The target was a carboxypeptidase-like regulatory domain-containing protein from Ekhidna sp.; the sequence shown may be only one domain of it.

Target sequence: MRILTVLAVLFIGSALNQTADAQLLPTKLRVTVIDGLGNFVEGATVSIYENEADYRASENAVSTMTTDKKGRVTFKDVKPVSYYIEATFDGKNNNGEGVMTSELSEGKINKVNTVIE

Starting sequence of the binder, a 94-residue minibinder: EEFIKIKFELFVKTKEGEKSYPVVVYVSKDGKDVEIEFDEKIFKDKKKLEEIANFLVNLALMIHEDGDDVNTEKLERVMLRNFGVKFELLEIEQ

Structure prediction before any mutation:
Amino acid sequence: MRILTVLAVLFIGSALNQTADAQLLPTKLRVTVIDGLGNFVEGATVSIYENEADYRASENAVSTMTTDKKGRVTFKDVKPVSYYIEATFDGKNNNGEGVMTSELSEGKINKVNTVIE
Amino acid sequence: EEFIKIKFELFVKTKEGEKSYPVVVYVSKDGKDVEIEFDEKIFKDKKKLEEIANFLVNLALMIHEDGDDVNTEKLERVMLRNFGVKFELLEIEQ
Repeated sequence: MRILTVLAVLFIGSALNQTADAQLLPTKLRVTVIDGLGNFVEGATVSIYENEADYRASENAVSTMTTDKKGRVTFKDVKPVSYYIEATFDGKNNNGEGVMTSELSEGKINKVNTVIE
Repeated sequence: EEFIKIKFELFVKTKEGEKSYPVVVYVSKDGKDVEIEFDEKIFKDKKKLEEIANFLVNLALMIHEDGDDVNTEKLERVMLRNFGVKFELLEIEQ
């Protein structure tokens, strides 16, 4: 009678005894600003907000940056959450069209675009 | 010289219905050279044709830099709203 072999299967727990000293990779958000004609917009002011109320009030921006010659800004060390994006240039803005990001992927450069009109 | 091909389909309303036209943008690997291939007869209005071509060139440059992270759905709505033209991204060939 050979009953003993069934009980030896459960020693998997010791293989999980590794020390996780992984480096924390920064989460980044890159925003590209485009106008209604498809042109990249240099010198646009881009602000990001953690919630809708702050976005609607244009208050308590997490960060504010100005786009480069390619119409881009990169926000470094952001949280892996959704943000509201405000972009403005020359009296034009991106209000009213999909200004909220999806939840950002941790430890990656999250790339989005927005349109000002 | 090696180029990345970015293929679009334009959908244009005519009196006989909707017609589609292929448009191909070639972007060099370093992003410094761009060529666009399309049928000049898509529109009689050359200014409108040039504006749509510029829109697609800039979109192709963004795709060259950002790859599959580019959200074309918003840009499709912008093109439709501002030019009355639909487009679809068909393919990226390297």

All structures described here, and every gain, loss or neutral effect, are computational estimates; none was measured.

The first variant carried E65F/D66Y. Summary for E65F/D66Y and binding to the target: predicted direction, sharply downward. Both residues sat on the binder's helix 1. In the parent, E65 formed salt bridges with the target's K70 and R72, while D66 paired with R30 and packed against K111. The model of the variant had no well-defined binding pose. A likely reason is that two acids facing a basic patch were replaced by uncharged aromatics; the pair did not show which loss mattered more. The starting design remained the parent.

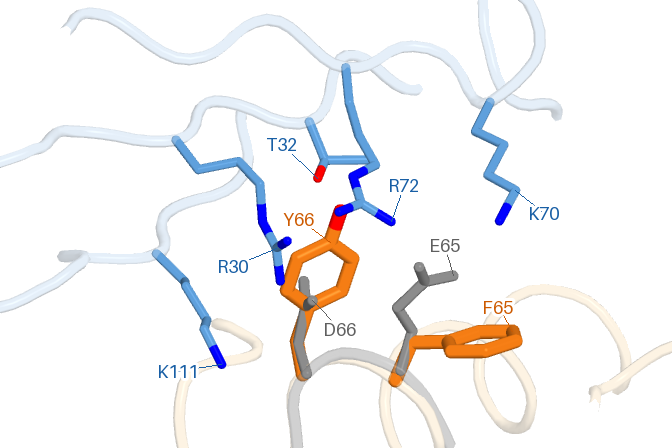
Close-up of E65F/D66Y laid onto the parent's pose, with the old side chains in gray, the new ones in orange and the target's R30, T32, K70, R72 and K111 in blue. The close-ups each come from a single predicted structure, whose polar contacts are dashed; a bond that most other predictions lack is treated as absent in the text.

The next variant carried D69L/N71D. In silico, D69L/N71D should lower affinity for the target, by a plain margin. Both positions lay in the loop after helix 1. D69 had formed a salt bridge with the target's K111, and N71 had made only marginal contact with N113. No reliable pose was predicted for the variant. Leucine cannot pair with a lysine, which may explain part of the loss, but the contribution of N71D could not be separated. The parent was unchanged.

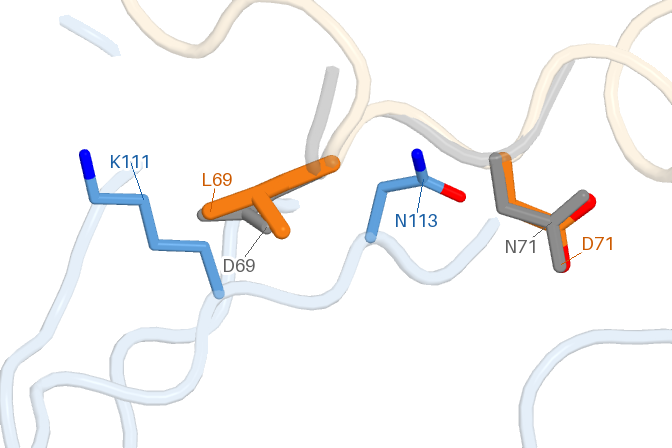
Close-up of D69L/N71D with the target's K111 and N113.

N58K/L75I followed. With N58K/L75I introduced, the predicted verdict for binding was impairment, and a large one. N58, on helix 1, had packed on the target's G38 and F40, and its side chain had hydrogen-bonded to the backbone of G38. L75, on helix 2, had packed on I34. The variant's placement on the target could not be modelled with confidence. The longer, charged lysine probably fitted poorly where a compact amide had been, although L75I may have contributed. The starting design was retained.

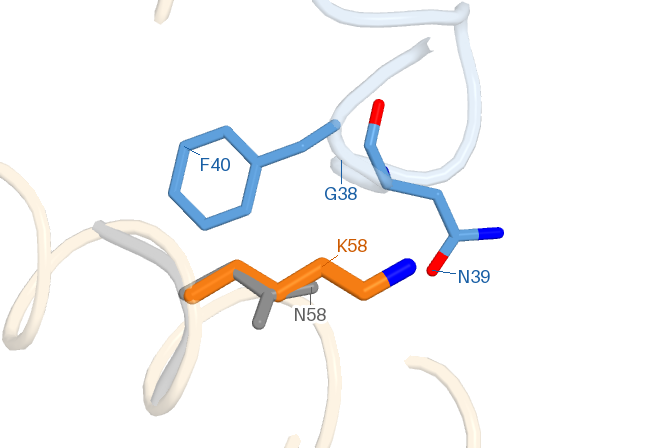
Close-up of N58K laid onto the parent's pose, with the target's G38, N39 and F40.

The fourth variant combined N58Y and E65Y. N58Y/E65Y was predicted to weaken binding strongly. The first mutation put a bulky aromatic in place of the amide that had bonded to G38's backbone; the second removed the acid that had paired with the target's K70 and R72. The predicted complex again lacked a dependable arrangement. Size at position 58 and lost charge at position 65 were both plausible causes, and the variant did not distinguish them. The parent stayed as it was.

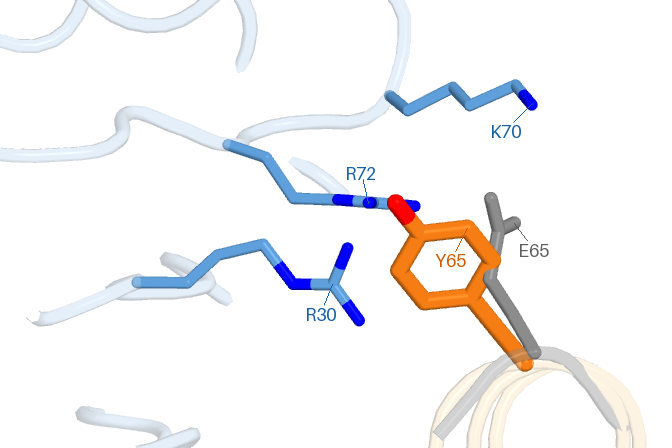
Close-up of E65Y laid onto the parent's pose, with the target's R30, K70 and R72.

N58L/D66L was tried next. For N58L/D66L on the target, the prediction was probable impairment, large in size. Leucine could not replace the side-chain hydrogen bond from N58 to the backbone of G38, nor the salt bridge from D66 to the target's R30. The model did not settle on a trustworthy pose. Losing polar and charged partners together was the likely problem, with no way to apportion the blame. The variant was not carried forward.

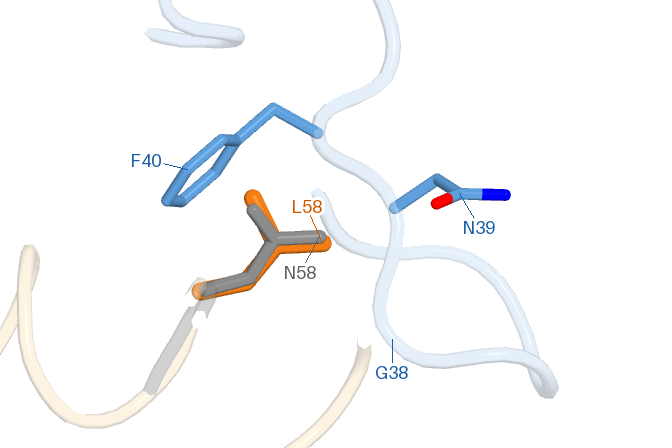
Close-up of N58L laid onto the parent's pose, with the target's G38, N39 and F40.

N58L then reappeared, paired with K74R. N58L/K74R was evaluated for its effect on binding to the target, and the predicted call was strongly unfavorable. K74, on helix 2, had packed on the target's V115 and used its side chain to hydrogen-bond to the backbone of G98. Arginine kept the positive charge, yet no firm pose emerged. The loss of N58's amide was a reasonable suspect, since that mutation had also been present in the preceding failure, but K74R was not cleared. The starting design was kept.

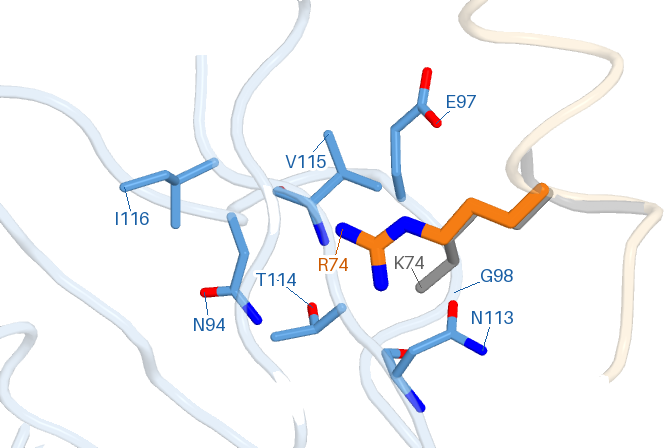
Close-up of K74R laid onto the parent's pose, with the target's N94, E97, G98, N113, T114, V115 and I116.

The next variant carried M62Q/N71Y. Summary for M62Q/N71Y and binding to the target: predicted direction, downward. M62, on helix 1, had packed on the target's I34, F40 and N113. Q62 still packed on F40 and gained a hydrogen bond to N113, but its contact with I34 was gone. Y71 made no lasting contact, and D69 and L75 lost their packing on K111 and I34. Glutamine's polarity probably suited the hydrophobic neighbors less well than methionine did. The parent did not change.

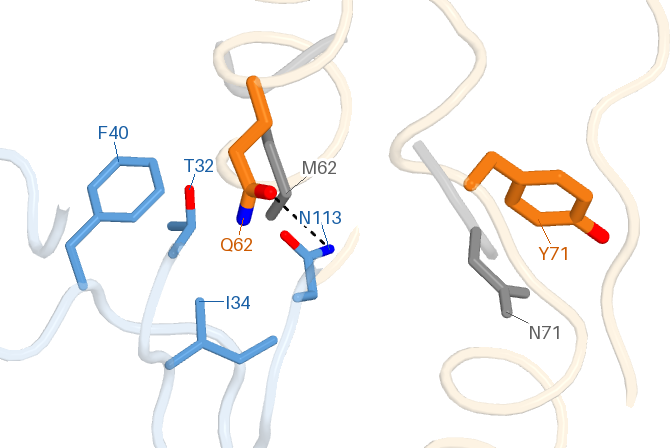
Close-up of M62Q/N71Y with the target's T32, I34, F40 and N113.

E40D/E65D came next. In silico, E40D/E65D should raise affinity for the target, by a plain margin. Position 40 lay in a loop and made no lasting contact before or after. D65 kept a salt bridge with the target's R72 but not the one with K70. Elsewhere, M62 gained packing on T32, and K74 on E97. The shorter acid may have allowed a better fit while keeping its charge, though the contacts did not fully explain the gain or exclude a role for E40D. This variant became the parent.

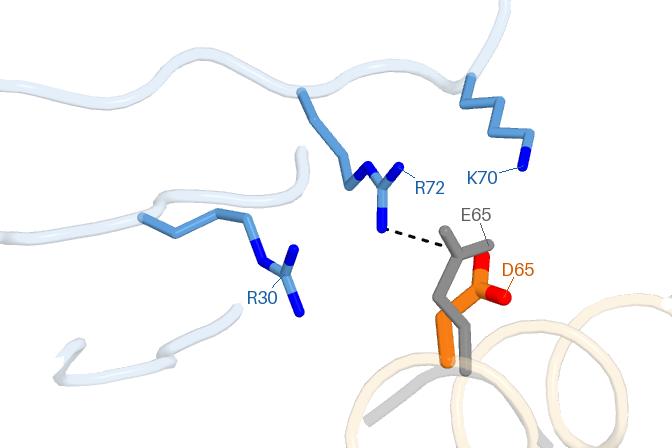
Close-up of E65D with the target's K70 and R72, and R30 nearby.

K74E/R81Y was built on that new parent. With K74E/R81Y introduced, the predicted verdict for binding was impairment, of plain size. E74 still packed on the target's E97 and V115 and formed hydrogen bonds with N113 and the backbone of G98, but it placed a negative charge close to the negative E97. On the same helix, R81 had formed a salt bridge with E117; Y81 had no such bridge and only grazed E97. Unfavorable charge was the probable common thread. The parent was retained.

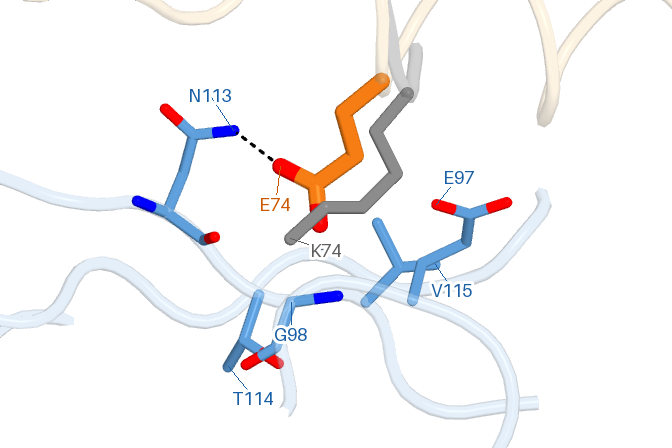
Close-up of K74E with the target's E97, G98, N113, T114 and V115.

N58I was tested alone. N58I was predicted to weaken binding strongly. The parent's asparagine had hydrogen-bonded to the backbone of the target's G38 and packed on G38 and F40; the model of the variant gave no well-supported pose. With no second mutation present, the loss could be assigned to this position. Isoleucine cannot form a side-chain hydrogen bond, which probably accounted for much of it. The parent stayed in place.

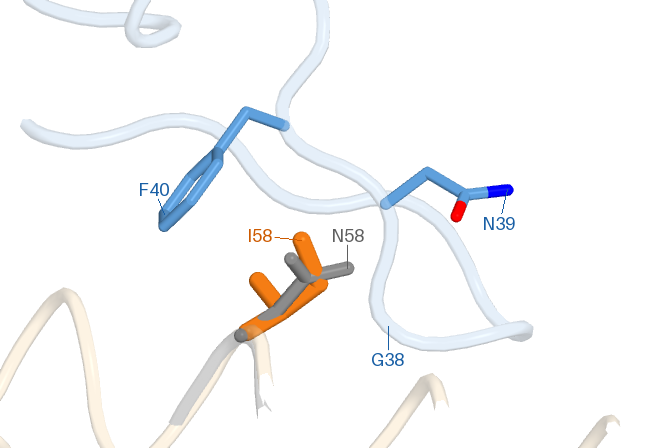
Close-up of N58I laid onto the parent's pose, with the target's G38, N39 and F40.

M62V/K74H followed. For M62V/K74H on the target, the prediction was probable impairment, again large. V62 packed only on the target's F40, whereas M62 had also reached T32, I34 and N113. H74 kept packing on E97 and hydrogen-bonded to N113, but lost V115. New contacts from D66 to R72 and K111 did not compensate. Valine's shorter side chain was the likeliest reason for the thinner packing, with K74H a possible contributor. The variant was set aside.

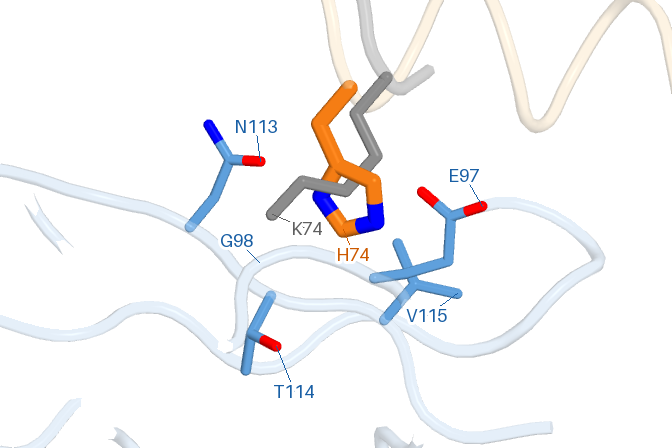
Close-up of K74H with the target's E97, G98, N113, T114 and V115.

N71H/K74L was next. N71H/K74L was evaluated for its effect on binding to the target, and the predicted call was favorable, by a plain margin. L74 gave up the lysine's hydrogen bond to the backbone of N113 but packed on the target's E97, G98, N113, T114 and V115. H71 lost the backbone hydrogen bond that N71 had made to N113, and M62 lost packing on T32 and I34. Leucine's broader nonpolar packing was a plausible source of the gain, though the two mutations were not separated. This variant became the parent.

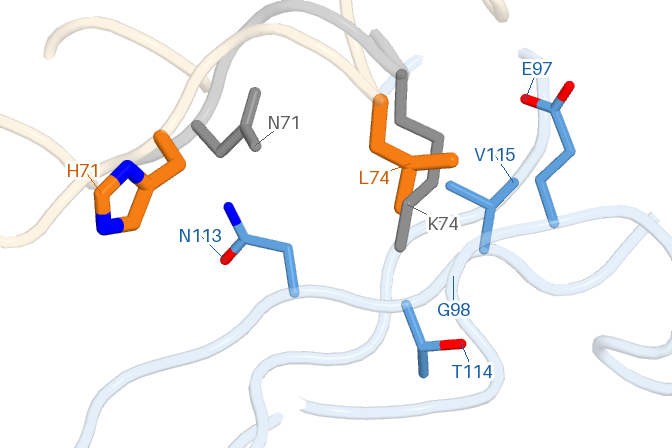
Close-up of N71H/K74L with the target's E97, G98, N113, T114 and V115.

N82Y was then tested singly. Summary for N82Y and binding to the target: predicted direction, downward. N82, on helix 2, had used its side chain to hydrogen-bond to the backbone of the target's G36. Y82 lost that bond, although it packed on G36 and E117 and hydrogen-bonded to E117. M62 and L74 also lost packing, on N113 and T114 respectively. The larger aromatic ring probably disturbed its surroundings more than its new contacts repaid. The parent was unchanged.

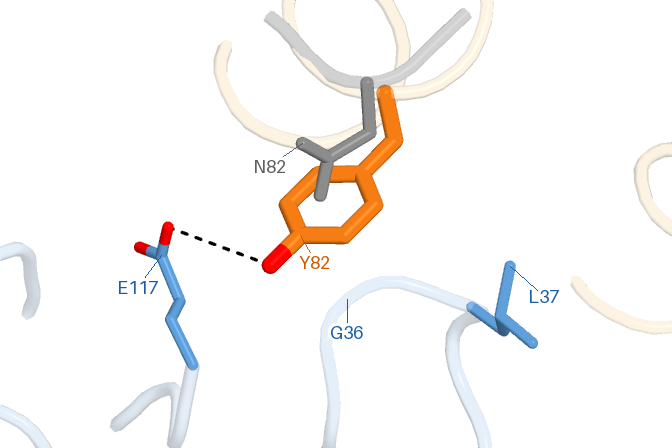
Close-up of N82Y with the target's G36, L37 and E117.

D66G/R81I came after it. In silico, D66G/R81I should lower affinity for the target, and by a large margin. D66 had formed salt bridges with the target's R30 and R72, and R81 with E97 and E117. Neither replacement carries a charge, and the predicted complex had no convincing pose. Loss of charge pairing on both helices was the likely cause, shared in unknown proportion. The parent was kept.

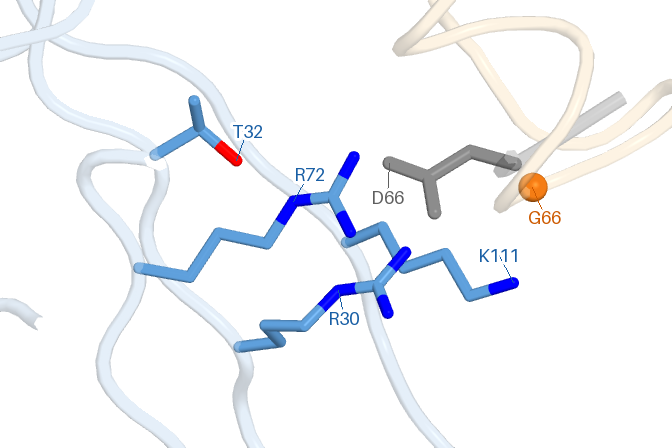
Close-up of D66G with the target's R30, T32, R72 and K111.

The following variant carried N58S/N82F. With N58S/N82F introduced, the predicted verdict for binding was impairment, and a large one. S58 kept the hydrogen bond to the backbone of the target's G38 and the packing on F40, but no longer packed on G38. F82 packed on G36 and E117 without the hydrogen bond that N82 had made to G36's backbone. Serine's smaller size and phenylalanine's lack of a polar group may both have contributed. The variant was not adopted.

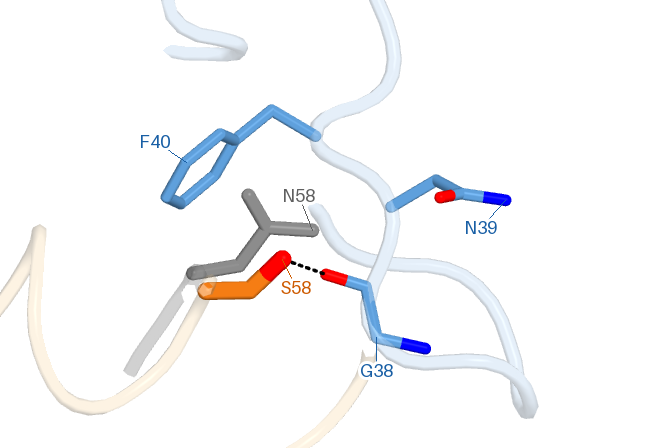
Close-up of N58S with the target's G38, N39 and F40.

H71D was made alone. H71D was predicted to improve binding, by a plain margin. H71 had scarcely met the target's N113; D71 packed on it and made a hydrogen bond to it through the binder's own backbone. N82 gained packing on G36, while L74 lost T114. As a single mutation, H71D could be credited with the gain, perhaps because the smaller residue let the loop sit closer. This variant became the parent.

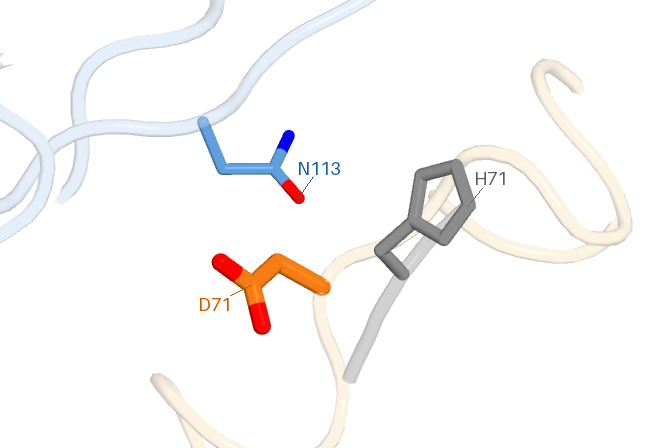
Close-up of H71D with the target's N113.

F55L/D65E was tried on it. For F55L/D65E on the target, the prediction was probable impairment, large in size. L55, on helix 1, still packed on the target's G38 but lost L37. E65 preserved both salt bridges, to K70 and R72, so lost pairing there could not explain the result. D71 lost its contacts with N113, as did M62. Leucine's smaller, non-aromatic side chain may have weakened the packing, but the longer acid could not be ruled out. The parent remained.

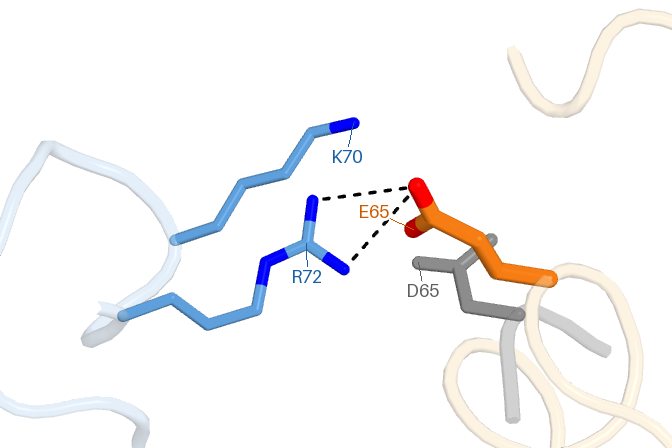
Close-up of D65E with the target's K70 and R72.

D65M/D71N was the last variant. D65M/D71N was evaluated for its effect on binding to the target, and the predicted call was unfavorable, by a plain margin. M65 packed on the target's F40 and R72 but formed no salt bridges. N71 retained the same contacts with N113 as D71. The lost charge at position 65 was therefore the likelier cause, without being proved so. The variant was not carried forward.

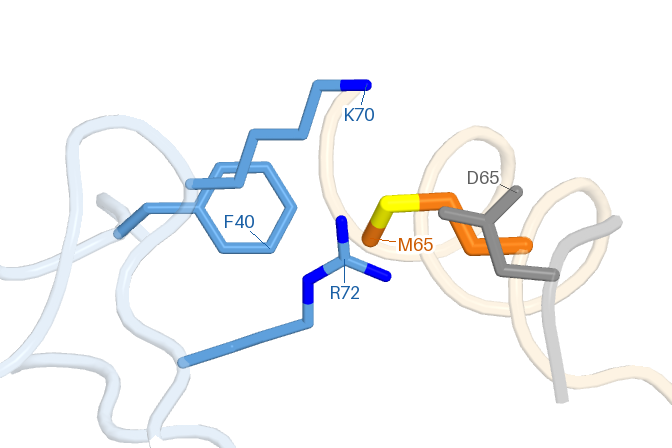
Close-up of D65M with the target's F40, K70 and R72.

The best design overall was thus the H71D variant, which differed from the starting design by E40D, E65D, N71D and K74L and was predicted to bind far better.

Final sequence of the binder: EEFIKIKFELFVKTKEGEKSYPVVVYVSKDGKDVEIEFDDKIFKDKKKLEEIANFLVNLALMIHDDGDDVDTELLERVMLRNFGVKFELLEIEQ

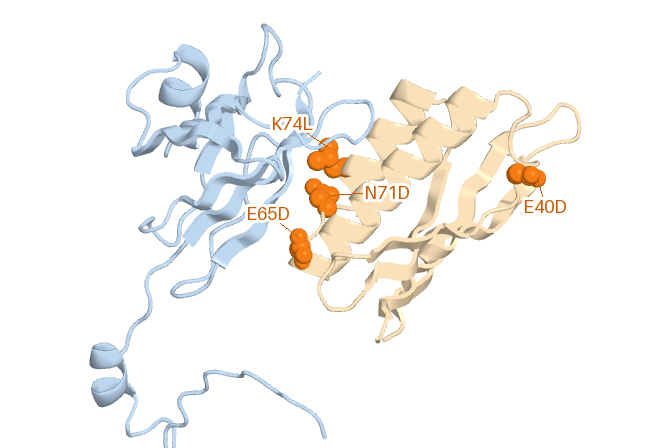
The whole final complex, with the target in pale blue, the binder in pale orange and the side chains that differ from the start as orange spheres.

Taken together, the predictions favored a binder whose two helices meet this target with distinct chemistries. On helix 1, position 58 was the least tolerant: asparagine was favored, and lysine, tyrosine, leucine, isoleucine and serine all accompanied large losses, though only isoleucine was tested alone. Acids were favored at 65 and 66, facing the target's basic R30, K70, R72 and K111. Aspartate was the preferred choice at 65, although its advantage over glutamate was never isolated. Phenylalanine at 55 and methionine at 62 supplied packing on L37 and G38, and on F40 and N113; their replacements did worse, always in company.

In the loop, the predictions favored an acid at 69, near K111, and aspartate at 71, beside N113. The latter was supported by a single mutation from histidine, but had failed earlier alongside D69L. On helix 2, leucine was favored at 74, against E97, N113 and V115, while glutamate there brought like charges together. Arginine at 81 suited the acidic E97 and E117, and asparagine at 82 suited the backbone of G36; tyrosine at 82 did worse even when tested alone. The changes to avoid were uncharged residues in place of the charged pairs, bulky or purely nonpolar ones in place of the two asparagines, and trimmed side chains where packing is needed.